# Side-chain preferences of a minibinder for a MerR family regulator

The target was a MerR family DNA-binding transcriptional regulator from Aurantimonadaceae, possibly represented here by a single domain. Its modelled binding site comprised a helical stretch with a hydrophobic strip bordered by glutamates, an arginine-rich patch around a phenylalanine near the N-terminus, and a short proline-containing loop.

Target sequence: MPEQQTFSIKDLEKEFGLTPRTLRFYEERGLLHPDRRGPTRVYSVKDRERLKLITRFKSLGFPLVEVKQIVDLYEAPRDRRKNLRGLKTRLGEQREILLEQCRELEEMLRLMDETLAEVNGELQEVTGLGPSTDI

The binder was a 63-residue miniprotein with two helices joined by an acidic loop.

Starting sequence: LREKLERFFTLLIAFHDRNFERQHDGDGEDDDEGKAAYAEELEKHENLIRSIRSSKAEILSLV

Predicted starting complex, target first:
Amino acid sequence: MPEQQTFSIKDLEKEFGLTPRTLRFYEERGLLHPDRRGPTRVYSVKDRERLKLITRFKSLGFPLVEVKQIVDLYEAPRDRRKNLRGLKTRLGEQREILLEQCRELEEMLRLMDETLAEVNGELQEVTGLGPSTDI
Amino acid sequence: LREKLERFFTLLIAFHDRNFERQHDGDGEDDDEGKAAYAEELEKHENLIRSIRSSKAEILSLV
């Protein structure tokens, strides 16, 4: 009986903090495969496990198309080496994206440092303090 | 000073735009639920950009 546990859309909304709109969107993307009992969607334990994976990799900054690729790798026939190599590749790609974002933020910080230096210079001129306080 | 601030805000907006595009690559399909979910995230992004532009205008008025 516990092995056949099912979940309503409200159960998953409560557990994952997701809207019904988001859950239906994941279904349309092939990430969730709910069954139907009358007008009601019924989610499996497998769907709940997929949501755990989706939530994890979304929090790491993966776009949904790549999250689907990762979930599909986890559900492939048990080939642990192949699954780990696939995950390693995707994590490496995400790492490079994060490095690019770091470079962008570093440039913004350099601009802020230069701007602060300019403001400090103007403050010194207004207060009558000479450049000797900057040395 | 104004030039550096304008460049900073340009880079900040571009950073958030690229991040949004990357996170939603392939989103915005024509199905009703997909369009609604994407529109919700797009609105949040547009509000963020609007807030950044408002801050830019306020700060530039000081210089």

All structures and binding outcomes described here came from computation, and none was measured. Each step altered the current lead, initially the starting design, and substitutions always refer to the binder.

## The two helical faces

Step 1 combined p.Phe8Arg, p.Phe15Tyr and p.Glu33Asp. Phe8 had rested on target Met108, Leu111 and Met112, Phe15 on target Gln101, Glu104, Leu105 and Met108, and Glu33 had paired with target Arg24. With these substitutions, engagement was predicted to be impaired. The variant could not be placed reliably on the target. A charge on the hydrophobic strip was a plausible cause, although no substitution was isolated.

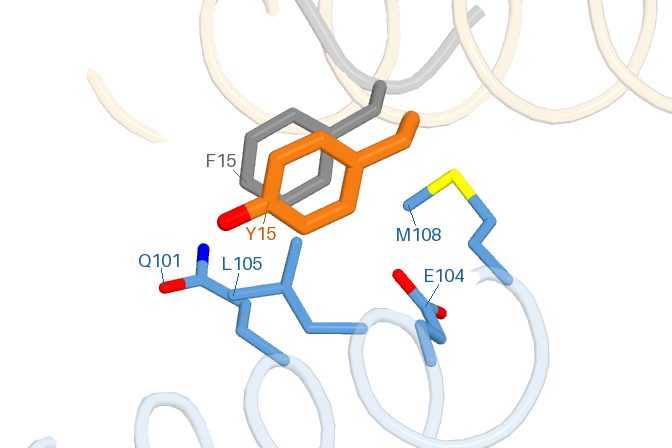
Substitution p.Phe15Tyr beside target Gln101, Glu104, Leu105 and Met108, with the old side chain gray, the new one orange and target residues blue. Dashes in these pictures mark polar contacts in a single prediction; a bond that most other predictions lack is treated as absent in the text.

Step 2, p.Arg22Leu, replaced an arginine lying against target Ile97. Predicted affinity was retained, and the current lead stood. Leucine only grazed target Gly61, Ile97 and Gln101, while binder Glu40 exchanged its salt bridge to target Arg21 for a hydrogen bond to target Thr19. Binder Arg22 apparently contributed little in this background.

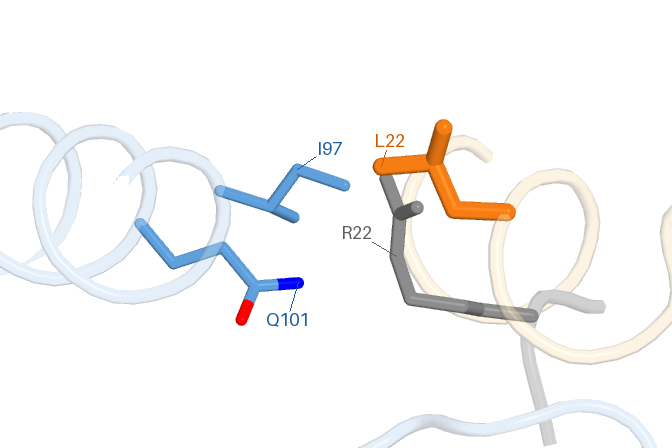
Substitution p.Arg22Leu beside target Ile97 and Gln101.

Step 3 introduced p.Leu5His where leucine had contacted target Thr115. The calculation indicated looser binding and gave no dependable bound arrangement. The more polar imidazole was probably a poor replacement for an aliphatic group at this end of the strip.

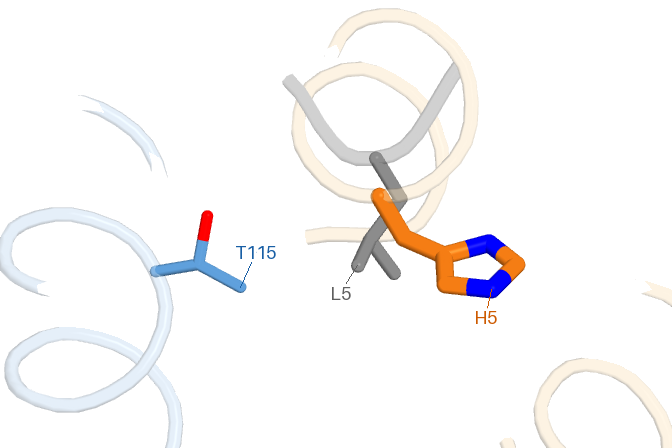
Substitution p.Leu5His beside target Thr115.

Step 4, p.Ala37Tyr, changed an alanine in the second helix that touched target Phe25. The variant was predicted to be a far stronger binder and became the current lead. Tyrosine reached target Arg21 and Thr22 as well as Phe25, suggesting that it covered a surface too broad for a methyl group. Elsewhere, binder Gln23 gained a hydrogen bond to target Lys58, and target Arg29 formed a backbone hydrogen bond with binder Asp27 and a salt bridge with binder Asp31.

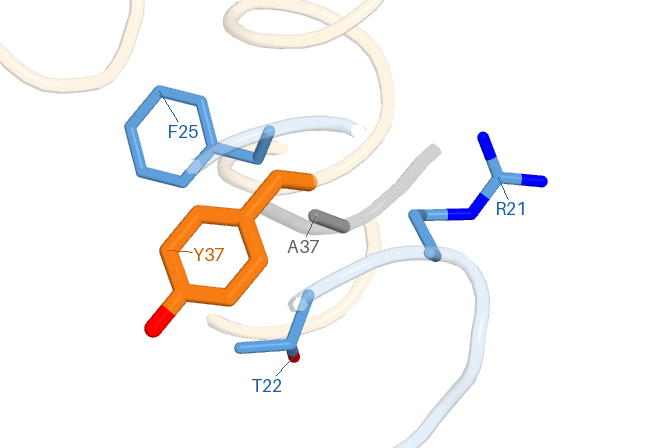
Substitution p.Ala37Tyr beside target Arg21, Thr22 and Phe25.

## The charged borders

Step 5 combined p.Lys4Gly, p.Arg18Tyr and p.Asn19Leu. Lys4 had touched target Leu111 and Glu114 and paired with Glu118, Arg18 had paired with target Glu104, and Asn19 had hydrogen-bonded to target Gln101. Given these changes, the binder was expected to bind far worse, and its position on the target was uncertain. Removing two positive charges opposite glutamates may have been responsible, as may glycine's tendency to destabilize a helix.

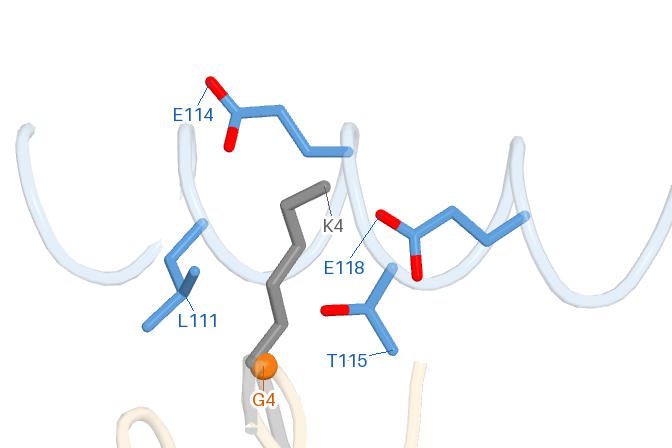
Substitution p.Lys4Gly beside target Leu111, Glu114, Thr115 and Glu118.

Step 6 joined p.Leu11Lys, p.Glu33Asp and p.Ala36Glu. Leu11 had lain against target Glu107 and Met108, Glu33 had bridged target Arg21 and Arg24, and Ala36 had touched that same Arg21. The modelled interaction was weakened. Glu36 gained a salt bridge to target Arg21, but Asp33 kept only the one to target Arg24 and sat near the target's like-charged Glu28. Lys11 retained only target Met108. The new ion pair apparently could not offset the other changes, whose separate costs remained unknown.

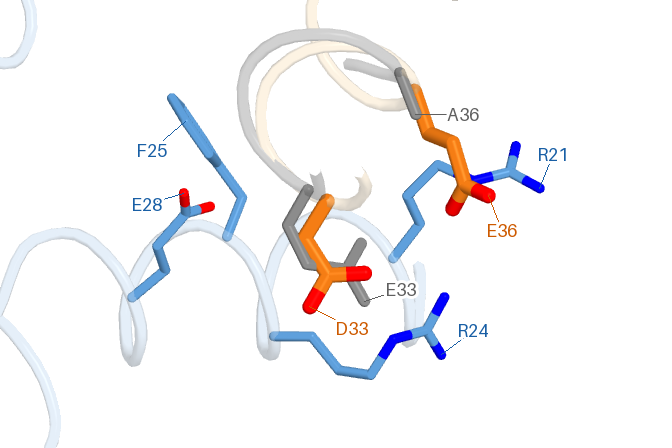
Substitutions p.Glu33Asp and p.Ala36Glu beside target Arg21, Arg24, Phe25 and Glu28.

Step 7 made p.Glu33Leu alone, replacing the glutamate that bridged target Arg21 and Arg24. Engagement was expected to suffer. Leucine lay against target Arg24 and Phe25 but could form neither salt bridge, and binder Tyr37 lost contact with target Arg21. Nonpolar contact therefore seemed inadequate compensation for a carboxylate between two arginines.

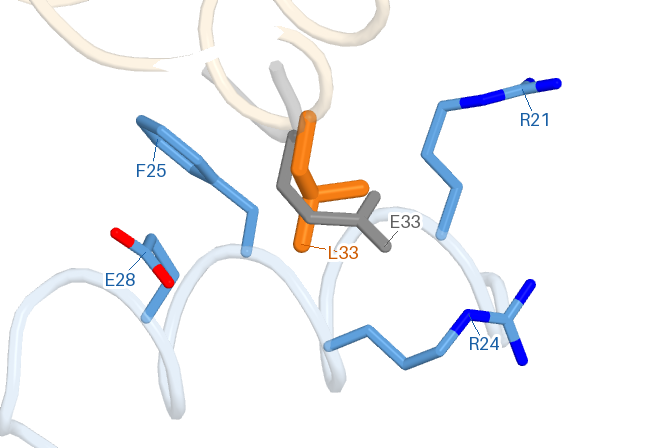
Substitution p.Glu33Leu beside target Arg21, Arg24, Phe25 and Glu28.

## The connecting loop

Step 8, p.Asp25Lys, reversed the charge of a residue resting on target Pro63. Computed affinity stayed near that of the current lead, which was kept. Lysine maintained the proline contact, although binder Gln23 lost a hydrogen bond to target Lys58. Charge seemed to matter little at this position.

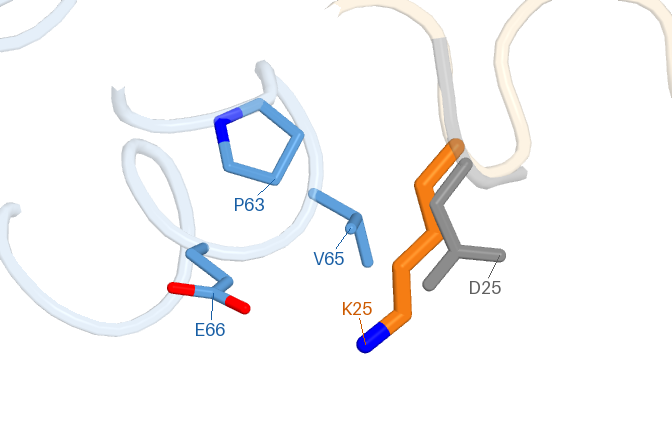
Substitution p.Asp25Lys beside target Pro63, Val65 and Glu66.

Step 9 combined p.Arg22Leu, p.Gly26Asp and p.Asp27Ile. In the current lead, Arg22 touched target Pro63, paired with Glu66 and hydrogen-bonded to Gln94. Binder Gly26 and Asp27 made backbone hydrogen bonds with target Arg29, and Asp27 also met target Phe25. The prediction was looser binding. Asp26 contacted target Pro63 and hydrogen-bonded to the target backbone at Leu64 and Val65, but Leu22 and Ile27 made only glancing contacts, and binder Gln23 lost its bonds to target Lys58. The polar network surrendered probably outweighed the one gained.

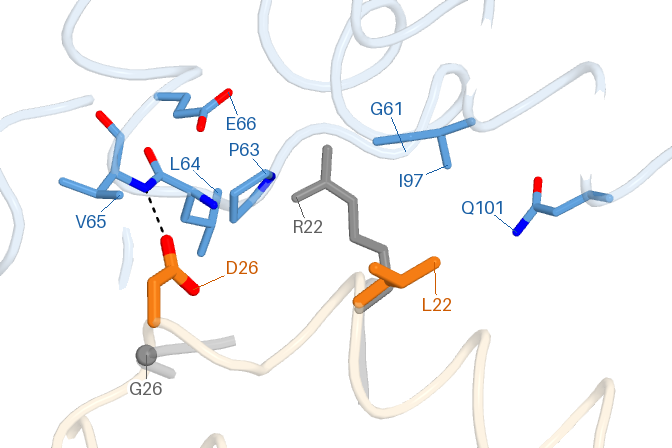
Substitutions p.Arg22Leu and p.Gly26Asp beside target Gly61, Pro63, Leu64, Val65, Glu66, Ile97 and Gln101.

Step 10, p.Asp31His, replaced an aspartate that paired with target Arg29 but lay against the target's negatively charged Glu28. The variant was modelled as a roughly equivalent binder and was not adopted. Histidine stayed against Glu28 and formed a backbone hydrogen bond with it, while binder Asp27 and Asp30 took over pairing with target Arg29. Other contacts were lost, including that of binder Asp27 with target Phe25, so gains and losses may have cancelled.

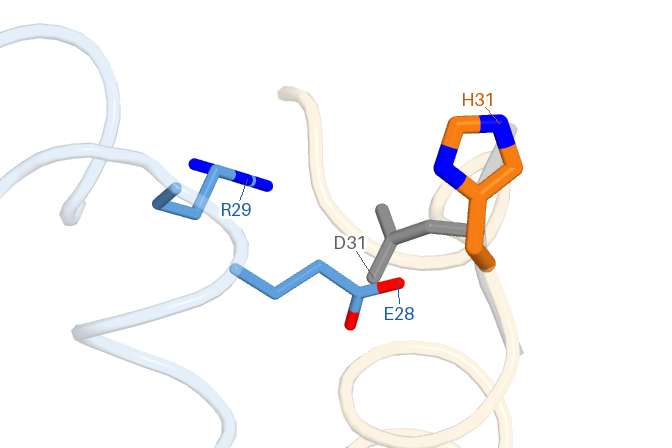
Substitution p.Asp31His beside target Glu28 and Arg29.

Step 11, p.Asp31Gly, changed the same aspartate next to target Glu28 and Arg29. Given glycine, the binder was predicted to bind better, and this variant became the current lead. Gly31 scarcely met the target, but binder Asp30 and Asp32 gained backbone hydrogen bonds with target Arg29 and Glu28, respectively, and binder Glu33 reached target Phe25. Since histidine had also removed the charge, without benefit, glycine's small size or backbone freedom probably let its neighbours settle closer.

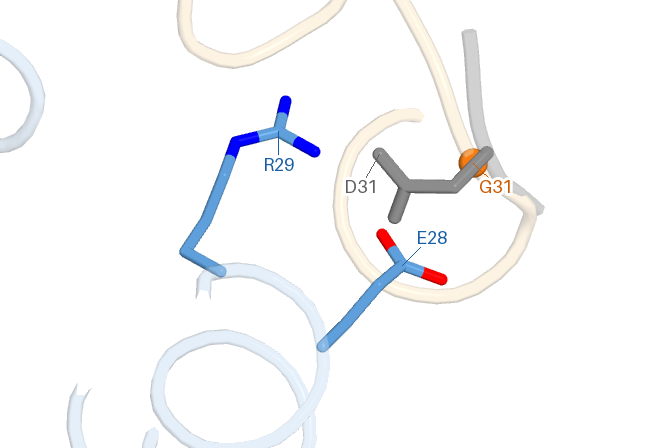
Substitution p.Asp31Gly beside target Glu28 and Arg29.

## Along the first helix

Step 12 introduced p.Arg18Lys where arginine formed a salt bridge with target Glu104. The predicted interaction was preserved, leaving the current lead unchanged. Lysine made the same bridge, suggesting that either positive group could serve.

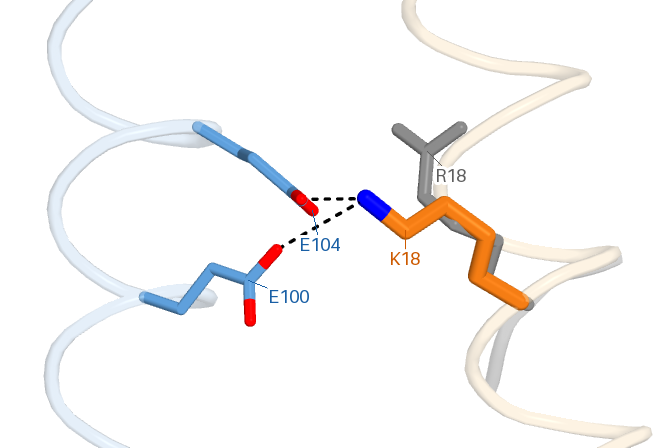
Substitution p.Arg18Lys beside target Glu100 and Glu104.

Step 13 combined p.Leu1Met, p.Arg18Lys and p.Asn19Gly. Leu1 had touched target Val119 and made a backbone hydrogen bond with Glu118, while binder Arg18 and Asn19 had engaged target Glu104 and Gln101, respectively. Predicted engagement was enhanced, and all three substitutions entered the current lead. Met1 kept leucine's contacts and also lay against target Thr115 and Glu118, Lys18 bridged both target Glu100 and Glu104, and Gly19 made no persistent contact. As p.Arg18Lys alone had been neutral, the gain presumably required at least one of its companions.

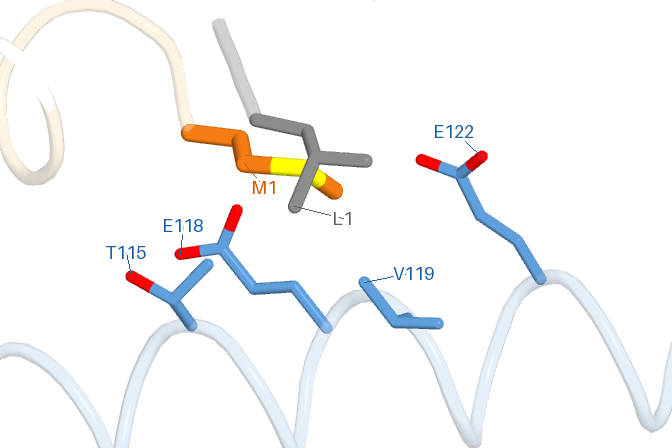
Substitution p.Leu1Met beside target Thr115, Glu118, Val119 and Glu122.

Step 14 joined p.Phe8Trp, p.Phe15Asn and p.Gln23Ser. The phenylalanines had flanked target Met108, and Gln23 had made a backbone hydrogen bond with target Lys58. The calculation pointed to looser binding. Trp8 kept the earlier contacts and added a hydrogen bond to the backbone of target Met108, and Ser23 preserved the bond to target Lys58. Asn15, however, offered only a hydrogen bond to target Glu104 in place of broad aromatic contact, making it the likeliest, though unproven, cause.

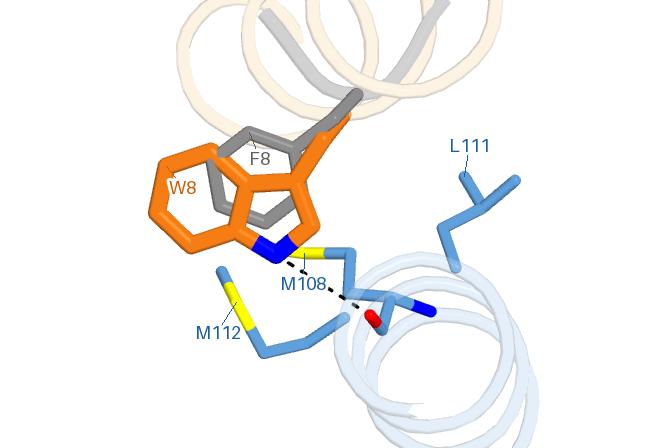
Substitution p.Phe8Trp beside target Met108, Leu111 and Met112.

## Along the second helix

Step 15, p.Tyr37Asp, replaced the tyrosine covering target Arg21, Thr22 and Phe25. Predicted affinity fell far below that of the current lead. Aspartate touched only target Phe25, and more distant contacts with target Lys58, Pro63 and Glu100 were lost. Despite the nearby arginines, this surface appeared to need bulk and nonpolar area more than negative charge.

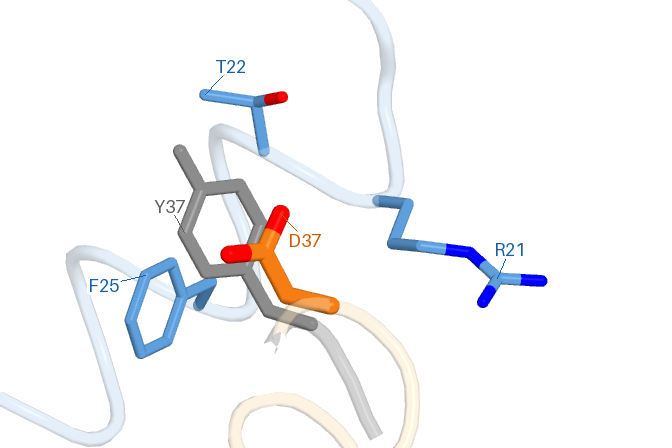
Substitution p.Tyr37Asp beside target Arg21, Thr22 and Phe25.

Step 16, p.Ser61Ala, altered a serine with no lasting target contact. The variant was computed to be a comparable binder and was not carried forward. Alanine likewise stayed clear of the interface, which probably explained the result.

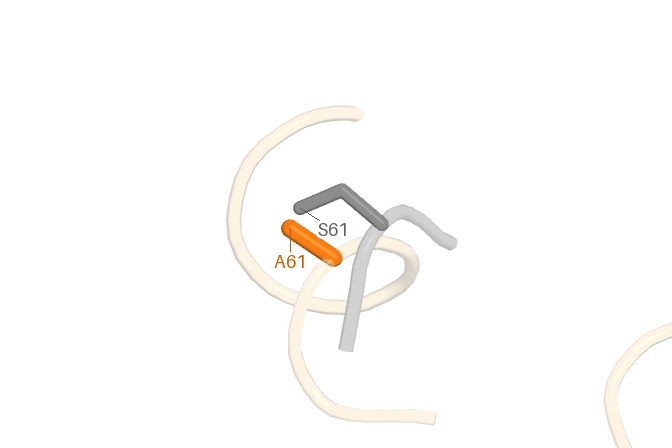
Substitution p.Ser61Ala, with no target residue near enough to be drawn.

Step 17, p.Tyr37Met, again replaced the tyrosine over target Arg21, Thr22 and Phe25. With methionine, the binder was expected to bind about as well, and the current lead was retained. Met37 reached target Arg21 and Phe25 but not Thr22, and binder Lys18 lost its bridge to target Glu100. A long nonpolar side chain thus seemed sufficient, even without a ring.

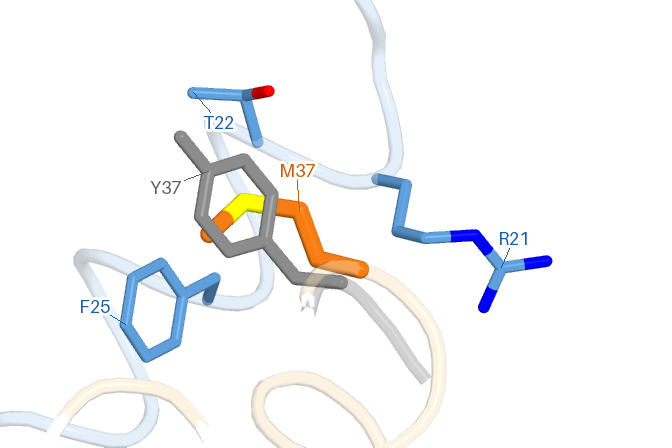
Substitution p.Tyr37Met beside target Arg21, Thr22 and Phe25.

## The interface as a whole

The best design was that of step 13, carrying p.Leu1Met, p.Arg18Lys, p.Asn19Gly, p.Asp31Gly and p.Ala37Tyr. It was predicted to bind far better than the starting design, and its interface was modelled with confidence.

Final sequence: MREKLERFFTLLIAFHDKGFERQHDGDGEDGDEGKAYYAEELEKHENLIRSIRSSKAEILSLV

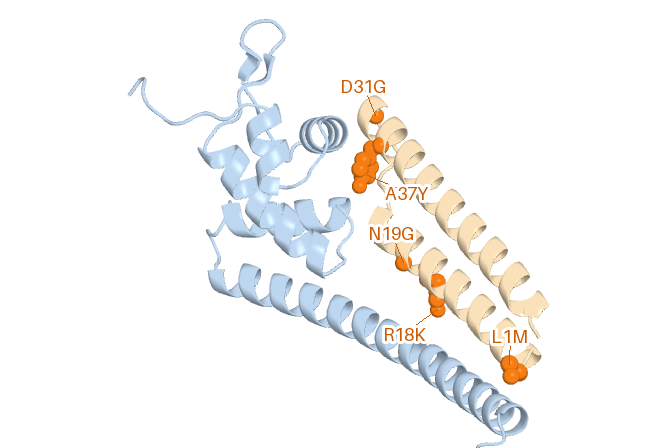
The whole final complex, with the target pale blue, the binder pale orange and side chains differing from the start shown as orange spheres.

On the binder's first helix, the predictions favored nonpolar residues along the target's hydrophobic strip, namely Met1, Leu5, Phe8, Leu11 and Phe15, with positive charges at positions 4 and 18 facing its glutamates. Of these, only positions 5 and 18 were varied alone. Against the target's arginine-rich patch, they favored a large, mostly nonpolar residue such as tyrosine or methionine at binder position 37, glutamate at 33 and glycine at 31, while positions 25 and 61 tolerated the changes tried. They argued against histidine at 5, leucine at 33 and alanine or aspartate at 37 and, less directly, against making the phenylalanine positions polar or disrupting the polar contacts of binder Arg22, Gly26 and Asp27 together.